Researcher: A peptidyl-prolyl cis-trans isomerase speeds rotation about the peptide bond before proline. The site on this bacterial one mixes oily side chains with polar and charged groups, so a binder has to bury the former while compensating the latter for any water it displaces.

The target sequence is: MLKQLVLTTGALLLSTSLLAAENPKVLLTTSLGEVEIELAADKAPISTQNFLKYVDSGFYNGTQFHRVIPGFMVQGGGFDADMRQKDTNAPIKNEADNGLHNVRGTLAMARTQVRDSATSQFFINHKDNAFLDHSSRDFGYAVFGKVTRGMDVVDKIAQVPTGNRGMHQNVPREPVLIIDAKRL

The starting minibinder, of 65 residues, is: MEEFIKMLAYMAENKDFDPEEIREAAREAVERLEEKGIDDFTVDDFMREFFMNPKLFKEFLKFLE

The predicted pose of the binder on its target:
């Protein structure tokens, strides 16, 4: 009796430890609604940990989707409502060779033309953008997550009126804010 | 289809893109698809061939910077 209870309890603890290895989820509360995302921790571990570090520190709070192109993507996480770029952590290695594809509803890291230059900025693919995937032509853009709820909110973001703000193009005329970003 | 057409129109209107280079890249993309026997091509097929133009591809990626 006691021996079986100890063995069963030990097996249960191991089983619960394995079950606790779920992909992280983040809720983005935007000024146009909520977007729930699931992060691909197994295929994009560096990008996932980087994104979560910005989430956990409150970095994304008060940033906006500062570049919005319907039929392509919505991009945010780097600029506040006044289009001031926030100071970031060091750039990360590009994980675009992880086998994930830039399809509608996926999240990928924005970057400069330097392969390993992503910091805080990310975009949500509004359409399938296979030309952004890892290839011999370009290393590509690292997919690290996907929208699991709120793609209708992403569609709303994509449709807002846009214009130029200083040197920036495709900026929403009324800022679409990330009010809060938190783990679920 | 509609979102793709809007994206091409946006590129053609953007000051960072030369309209003649866009037209040439589009013509070349269709020609390559026809040479490969792909007559009923998708938006993805066209975009893949369109961005074989290295200058336009590089300039377009600046939207993600």
């Amino acid at each position: 009796m006691l021996k079986q209870l100890v063995l069963t309890t030990g097996a249960l603890l191991l089983s619960t430890s394995l079950l606790a290895a779920e992909n992280p989820k983040v809720l983005l509360t935007t000024s146009l609604g909520e977007v729930e995302i699931e992060l691909a921790a197994d295929k994009a571990p560096i990008s996932t940990q980087n994104f979560l570090k910005y989430v956990d520190s409150g970095f994304y709070n008060g940033t906006q989707f500062h570049r919005v192109i319907p039929g392509f993507m919505v991009q945010g996480g780097g600029f506040d409502a006044d289009m001031r770029q926030k100071d970031t952590n060091a750039p990360i290695k590009n994980e675009a060779d992880n086998g994930l594809h830039n399809v509608r509803g996926t999240l990928a890291m924005a970057r400069t033309q330097v392969r390993d230059s992503a910091t805080s900025q990310f975009f949500i693919n509004h359409k399938d953008n296979a030309f952004l995937d890892h290839s011999s032509r370009d290393f590509g853009y690292a997919v690290f997550g996907k929208v699991t709820r709120g793609m209708d909110v992403v569609d709303k973001i994509a449709q807002v009126p846009t214009g130029n703000r200083g040197m920036h193009q495709n900026v929403p005329r009324e800022p679409v804010l990330i009010i809060d970003a938190k783990r679920l | 289809m509609e979102e793709f057409i809007k994206m091409l129109a946006y590129m053609a209107e953007n000051k960072d893109f030369d309209p003649e280079e866009i037209r040439e890249a589009a013509r070349e993309a269709v020609e390559r698809l026809e040479e490969k026997g792909i007559d009923d091509f998708t938006v993805d097929d066209f975009m893949r061939e369109f961005f074989m133009n290295p200058k336009l591809f590089k300039e377009f990626l600046k939207f993600l910077e």

Modeller: All structures and binding outcomes here are computed, with no measurement behind them. The starting design has no reliable placement on the target.

Researcher: The first step makes the binder edits M52D in helix 3 and F60L in helix 4. What happens?

Modeller: The pair is expected to hurt. It adds a charge and removes an aromatic ring, but neither design docks reliably, so contacts cannot explain the result.

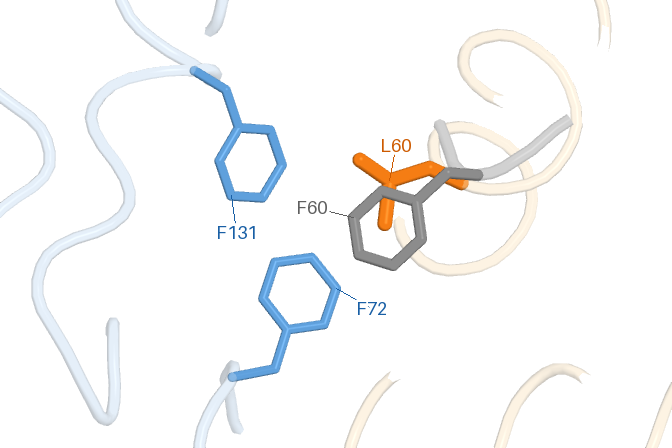
F60L near target Phe72 and Phe131, with the old side chain gray, the new one orange and target residues blue. Throughout, dashed lines are the polar contacts of just the one model drawn; a bond that most other predictions lack is treated as absent in the text.

Researcher: And L64W, in helix 4?

Modeller: It is predicted to destabilize the complex relative to the start. Tryptophan is much bulkier than leucine, though the placement is too uncertain to blame crowding.

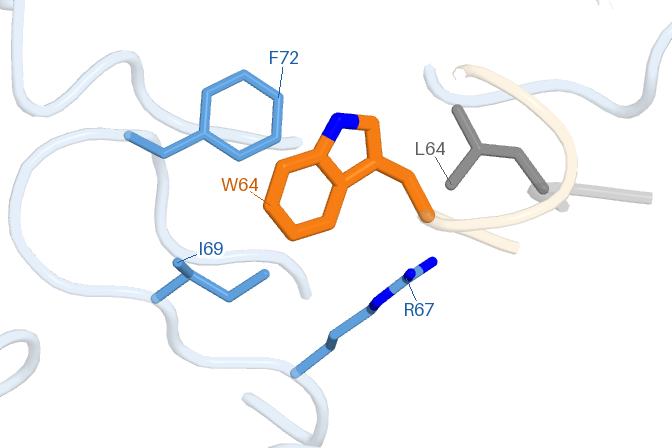
L64W near target Arg67, Ile69 and Phe72, with the old binder laid onto the new pose.

Researcher: What about D44H, in helix 3?

Modeller: That is expected to hurt. A mostly neutral ring replaces a carboxylate, with no dependable partner identified for either.

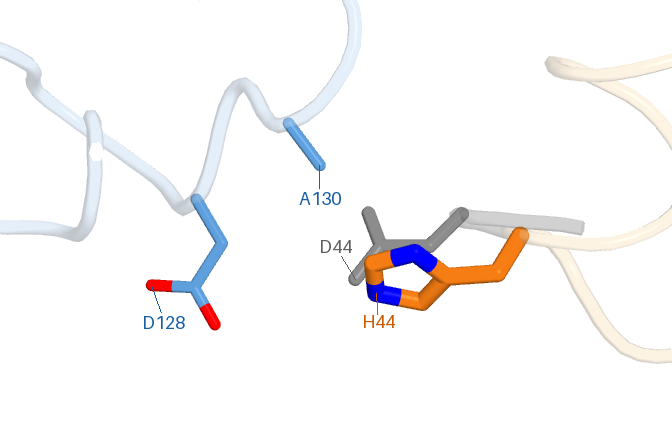
D44H near target Asp128 and Ala130.

Researcher: Suppose D44I comes with L61F, in helix 4.

Modeller: The prediction is a less stable complex. Both edits add hydrophobic surface, yet the binder still finds no definite position.

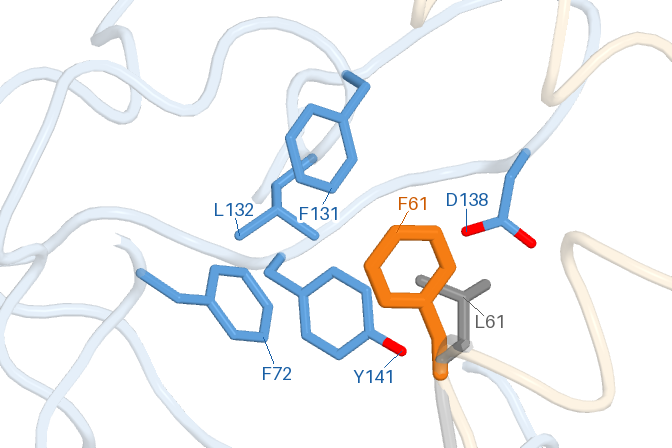
L61F near target Phe72, Phe131 and Tyr141.

Researcher: How does F51H fare, in helix 3?

Modeller: It is expected to hurt too. The ring becomes smaller and more polar, and its contacts remain uncertain.

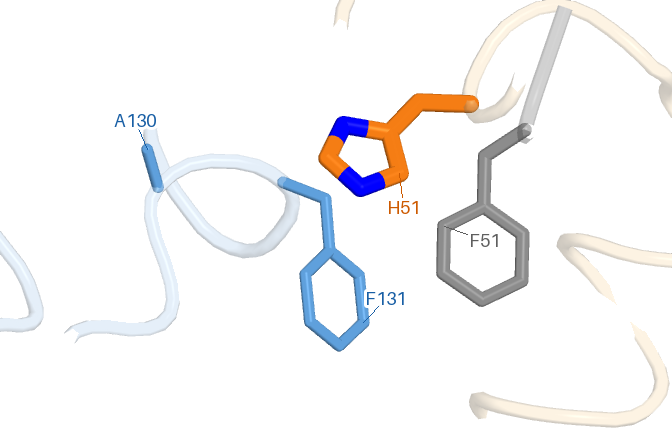
F51H near target Ala130 and Phe131.

Researcher: And F51Y together with the loop edit N14Q?

Modeller: They are predicted to destabilize the complex. One adds a hydroxyl and the other lengthens an amide side chain, but their effects cannot be separated.

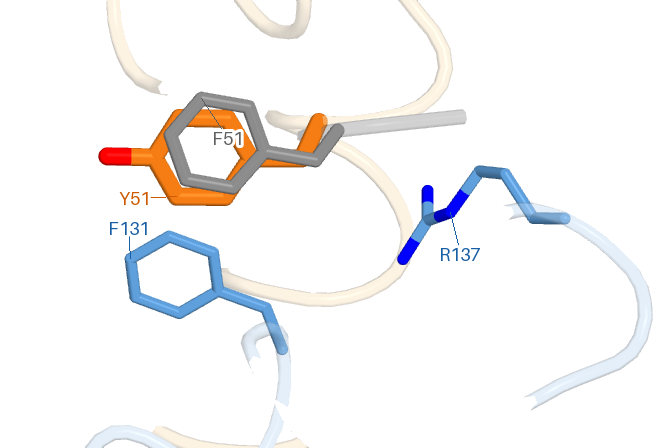
F51Y near target Phe131 and Arg137.

Researcher: What of D44Y with E65R, at the binder's C-terminus?

Modeller: This step is expected to hurt. It removes two acidic side chains and adds a basic one, without settling where the binder sits.

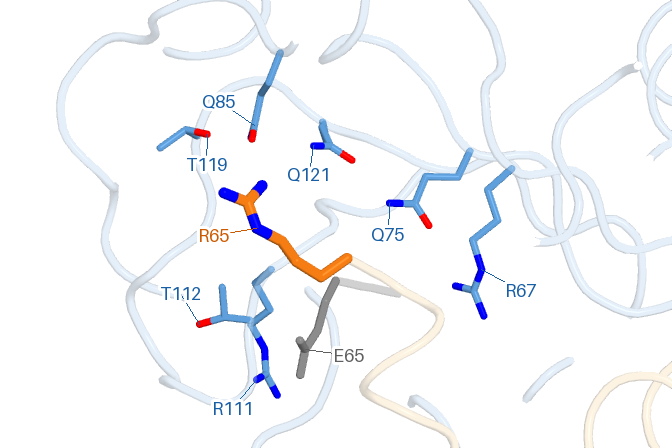
E65R near target Arg67, Gln75, Arg111 and Thr112.

Researcher: And M52D with K62S, in helix 4?

Modeller: Destabilization is predicted. Aspartate and serine both suit helices less than the residues they replace, a possible reason that no contact can confirm.

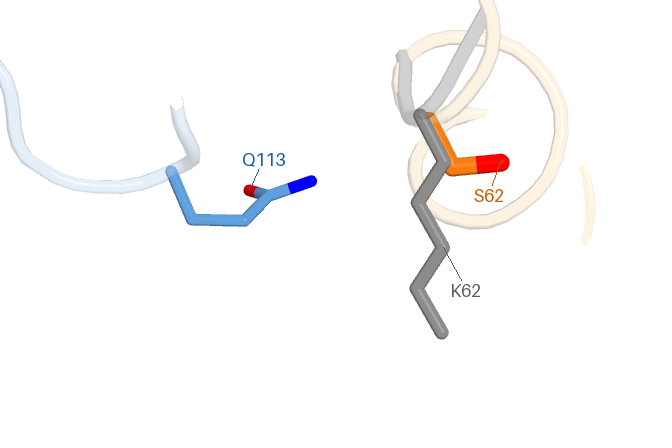
K62S near target Gln113.

Researcher: What does L61F do alone?

Modeller: It is expected to hurt even without D44I, and the unresolved docking offers no explanation. The start remains the best design so far.

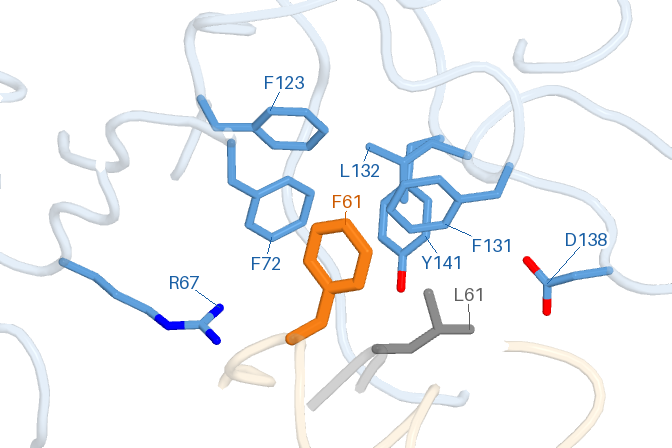
L61F near target Phe131, Leu132 and Tyr141.

Researcher: Next come F4M in helix 1 and F63Y in helix 4.

Modeller: They are predicted to stabilize the complex, and both are carried forward. The binder now takes a defined position. Its Tyr63 rests against target Arg67 and Ile69, and its backbone hydrogen-bonds to Arg67. Tyrosine plausibly suits this partly oily, partly polar strand. Binder Met4 makes no lasting target contact but could affect the fold, so neither edit gets sole credit.

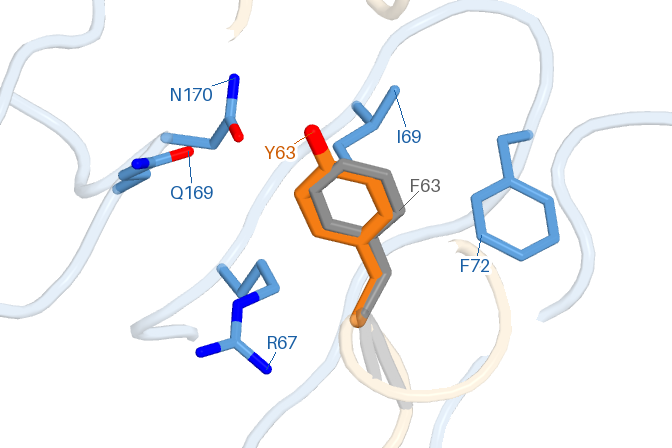
F63Y near target Arg67, Ile69 and Gln169.

Researcher: On that design, what about R48Q in helix 3 and F57R in helix 4?

Modeller: They are expected to help greatly, giving the best design so far. Binder Arg48 has no stable target partner, whereas Gln48 lies against target Ala130 and Phe131. Binder Phe57 touches target Phe131, Arg137 and Asp138. In its place, Arg57 forms a salt bridge with Asp138 and a hydrogen bond to the Phe131 backbone, which a phenyl ring cannot offer.

Elsewhere, binder Asp44 now meets target Asp128, binder Met52 meets target Arg137, and binder Tyr63 hydrogen-bonds to target Gln169. Better polar matching probably contributes, though the gain belongs to the pair.

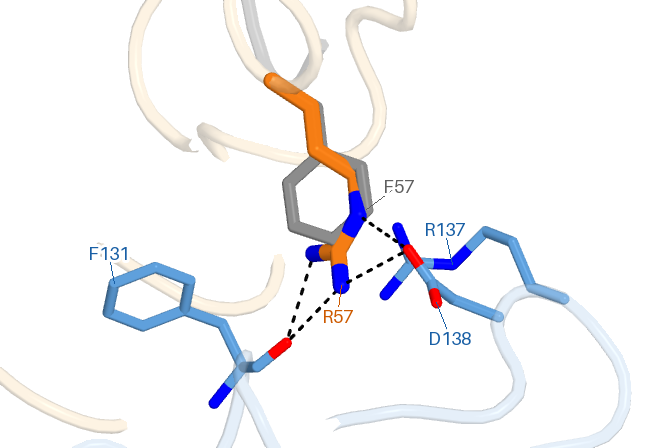
F57R near target Phe131, Arg137 and Asp138.

Researcher: How does L61F fare in this setting?

Modeller: It is predicted to destabilize the complex severely. Binder Leu61 sits against target Tyr141, and with phenylalanine the binder loses its defined placement. The ring may be too large for that space.

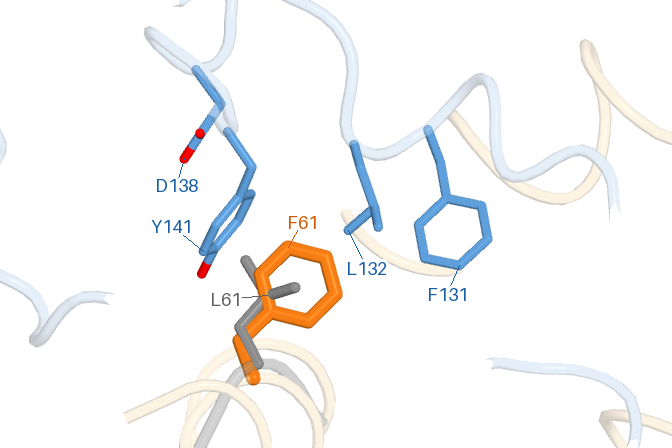
L61F near target Leu132, Asp138 and Tyr141.

Researcher: And L61V?

Modeller: That is also expected to hurt badly. Binder Val61 still touches target Tyr141, while binder Lys58 gains contact with target Gln113 and the binder's Glu65 backbone bonds to target Arg67. These contacts do not explain the loss. Valine's shorter reach or lower helix preference might.

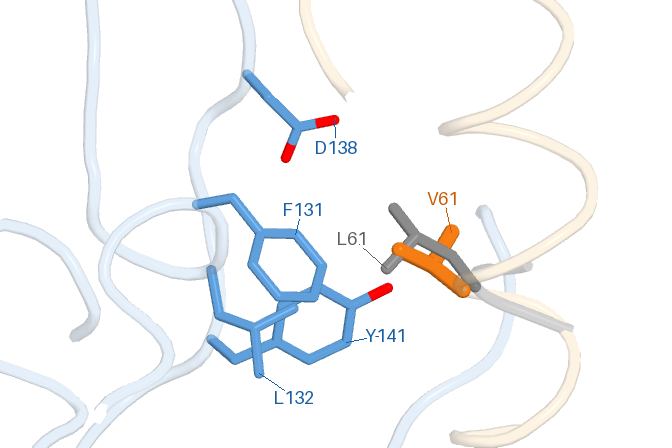
L61V near target Phe131, Leu132 and Tyr141.

Researcher: What follows from E3P in helix 1, with E65P?

Modeller: Strong destabilization is predicted. Beforehand, binder Glu3 only grazes target Lys127, while binder Glu65 touches target Thr112 and hydrogen-bonds to Gln113 and, through its backbone, to Gln75. Afterwards the binder has no reliable position. Proline restricts the backbone and lacks an amide hydrogen, which could matter at either end.

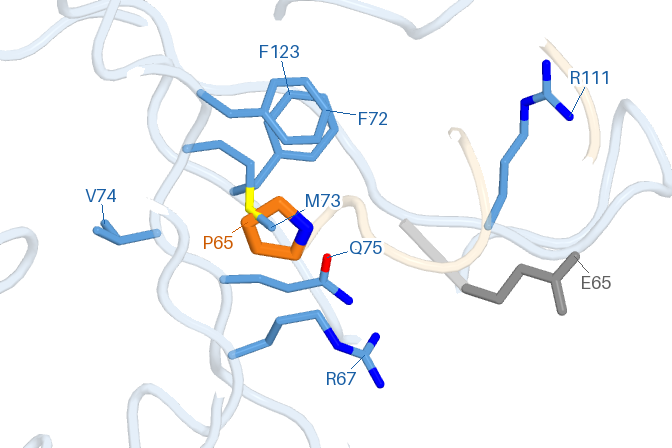
E65P near target Arg67, Gln75 and Arg111, with the variant laid onto the earlier design's pose.

Researcher: And K58L in helix 4, with E65A?

Modeller: The pair is expected to hurt substantially. Binder Leu58 lies against target Gln113, which the lysine only brushes. Binder Ala65 trades the glutamate's contacts for a backbone-to-backbone hydrogen bond with target Arg111, and binder Gln48 loses target Phe131. The lost contacts may outweigh the new ones, but either edit could be responsible.

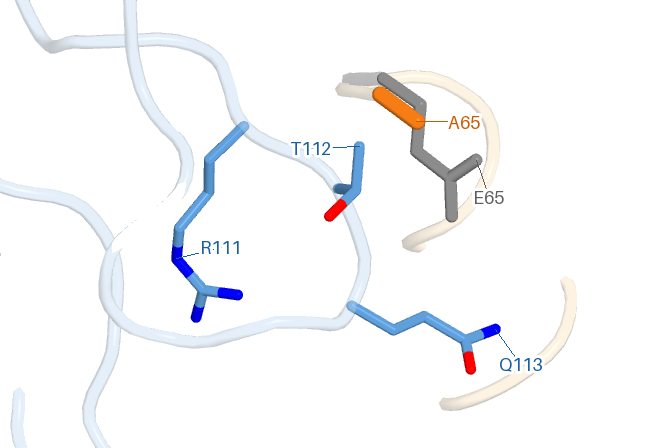
E65A near target Arg111, Thr112 and Gln113.

Researcher: What about D44H with L61Y?

Modeller: They are predicted to destabilize the complex greatly. Binder Asp44 touches target Asp128 and Ala130 and hydrogen-bonds to the Ala130 backbone. Once it and binder Leu61 are replaced, the docking becomes uncertain. That fits a preference for leucine's shape beside target Tyr141, although histidine may share the blame.

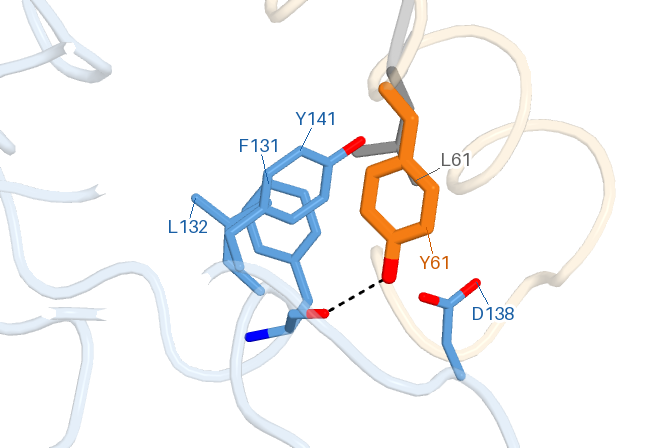
L61Y near target Phe131, Asp138 and Tyr141.

Researcher: How do L64F and E65Q fare together?

Modeller: They are expected to hurt a great deal, so the best design so far is unchanged. Binder Leu64 nestles among target Phe72, Met73, Phe123, Leu132 and Tyr141, with a backbone-to-backbone hydrogen bond to Arg111. Phenylalanine stays in this pocket but loses Leu132, reaches Gln75 and Ala110, and moves its backbone bond to Gln75.

Binder Gln65 touches target Arg111 and Thr112 without the glutamate's hydrogen bonds. Binder Tyr63 also loses target Ile69 and its bonds to Arg67 and Gln169. The larger ring may displace the helix end, though its effect is not isolated.

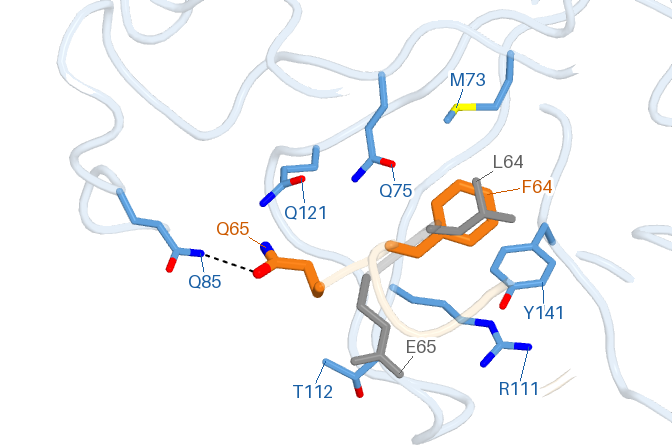
L64F and E65Q near target Met73, Gln75, Arg111, Thr112 and Tyr141.

Researcher: And Y10Q, in helix 1?

Modeller: It is predicted to stabilize the complex and is kept. Binder Tyr10 leans on target Ile69, whereas Gln10 only skims Ile69 and Asn170. Meanwhile, binder Glu3 gains a hydrogen bond to target Gln159 and binder Lys58 settles against target Gln113. Removing the ring may let the binder seat better, even though its Asp44 comes close to the like charge of target Asp128.

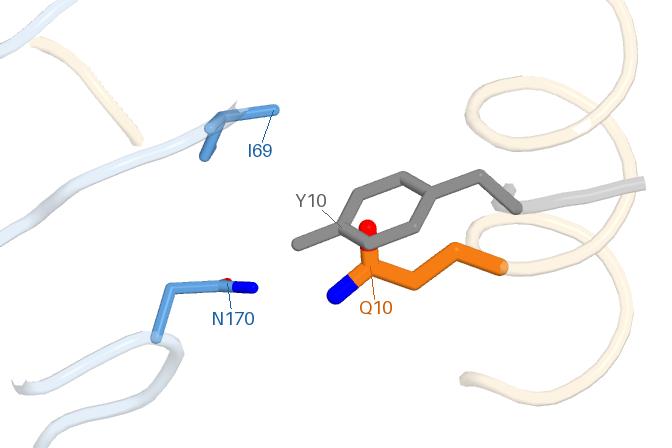
Y10Q near target Ile69 and Asn170.

Researcher: Which design is best overall?

Modeller: The one carrying F4M, Y10Q, R48Q, F57R and F63Y, which is predicted to form a far more stable complex than the start, with a well-defined interface.

Its sequence is: MEEMIKMLAQMAENKDFDPEEIREAAREAVERLEEKGIDDFTVDDFMQEFFMNPKLRKEFLKYLE

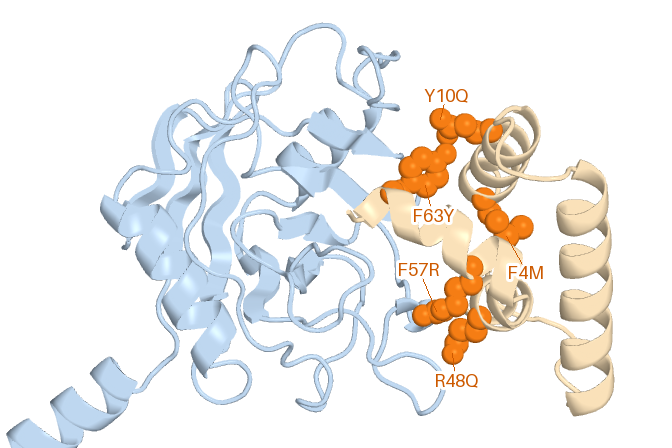
The final complex, with the target pale blue, the binder pale orange and side chains that differ from the start as orange spheres.

Researcher: What does this target want from a binder?

Modeller: The predictions favor an interface carried largely by helix 4. Binder Leu64 fills the hydrophobic pocket, Leu61 meets target Tyr141, and binder Phe60 covers target Phe72 and Phe131. Helix 3 adds Met47, Gln48 and Phe51 around that same Phe131.

Around this core, they favor matched polar groups: arginine at 57 for target Asp138, tyrosine at 63 for target Arg67 and Gln169, aspartate at 44 for the target's Ala130 backbone, and glutamate at 3 for target Lys127 and Gln159. Glutamate stays at 65, beside target Gln75 and Thr112. Those preferences rest mostly on paired edits, whereas glutamine over tyrosine at 10 has direct support.

They disfavor aromatic rings at 61 or 64, valine at 61 and the pair of prolines near the ends. Extra contact at one position is not expected to help if it costs the hydrogen bonds around it.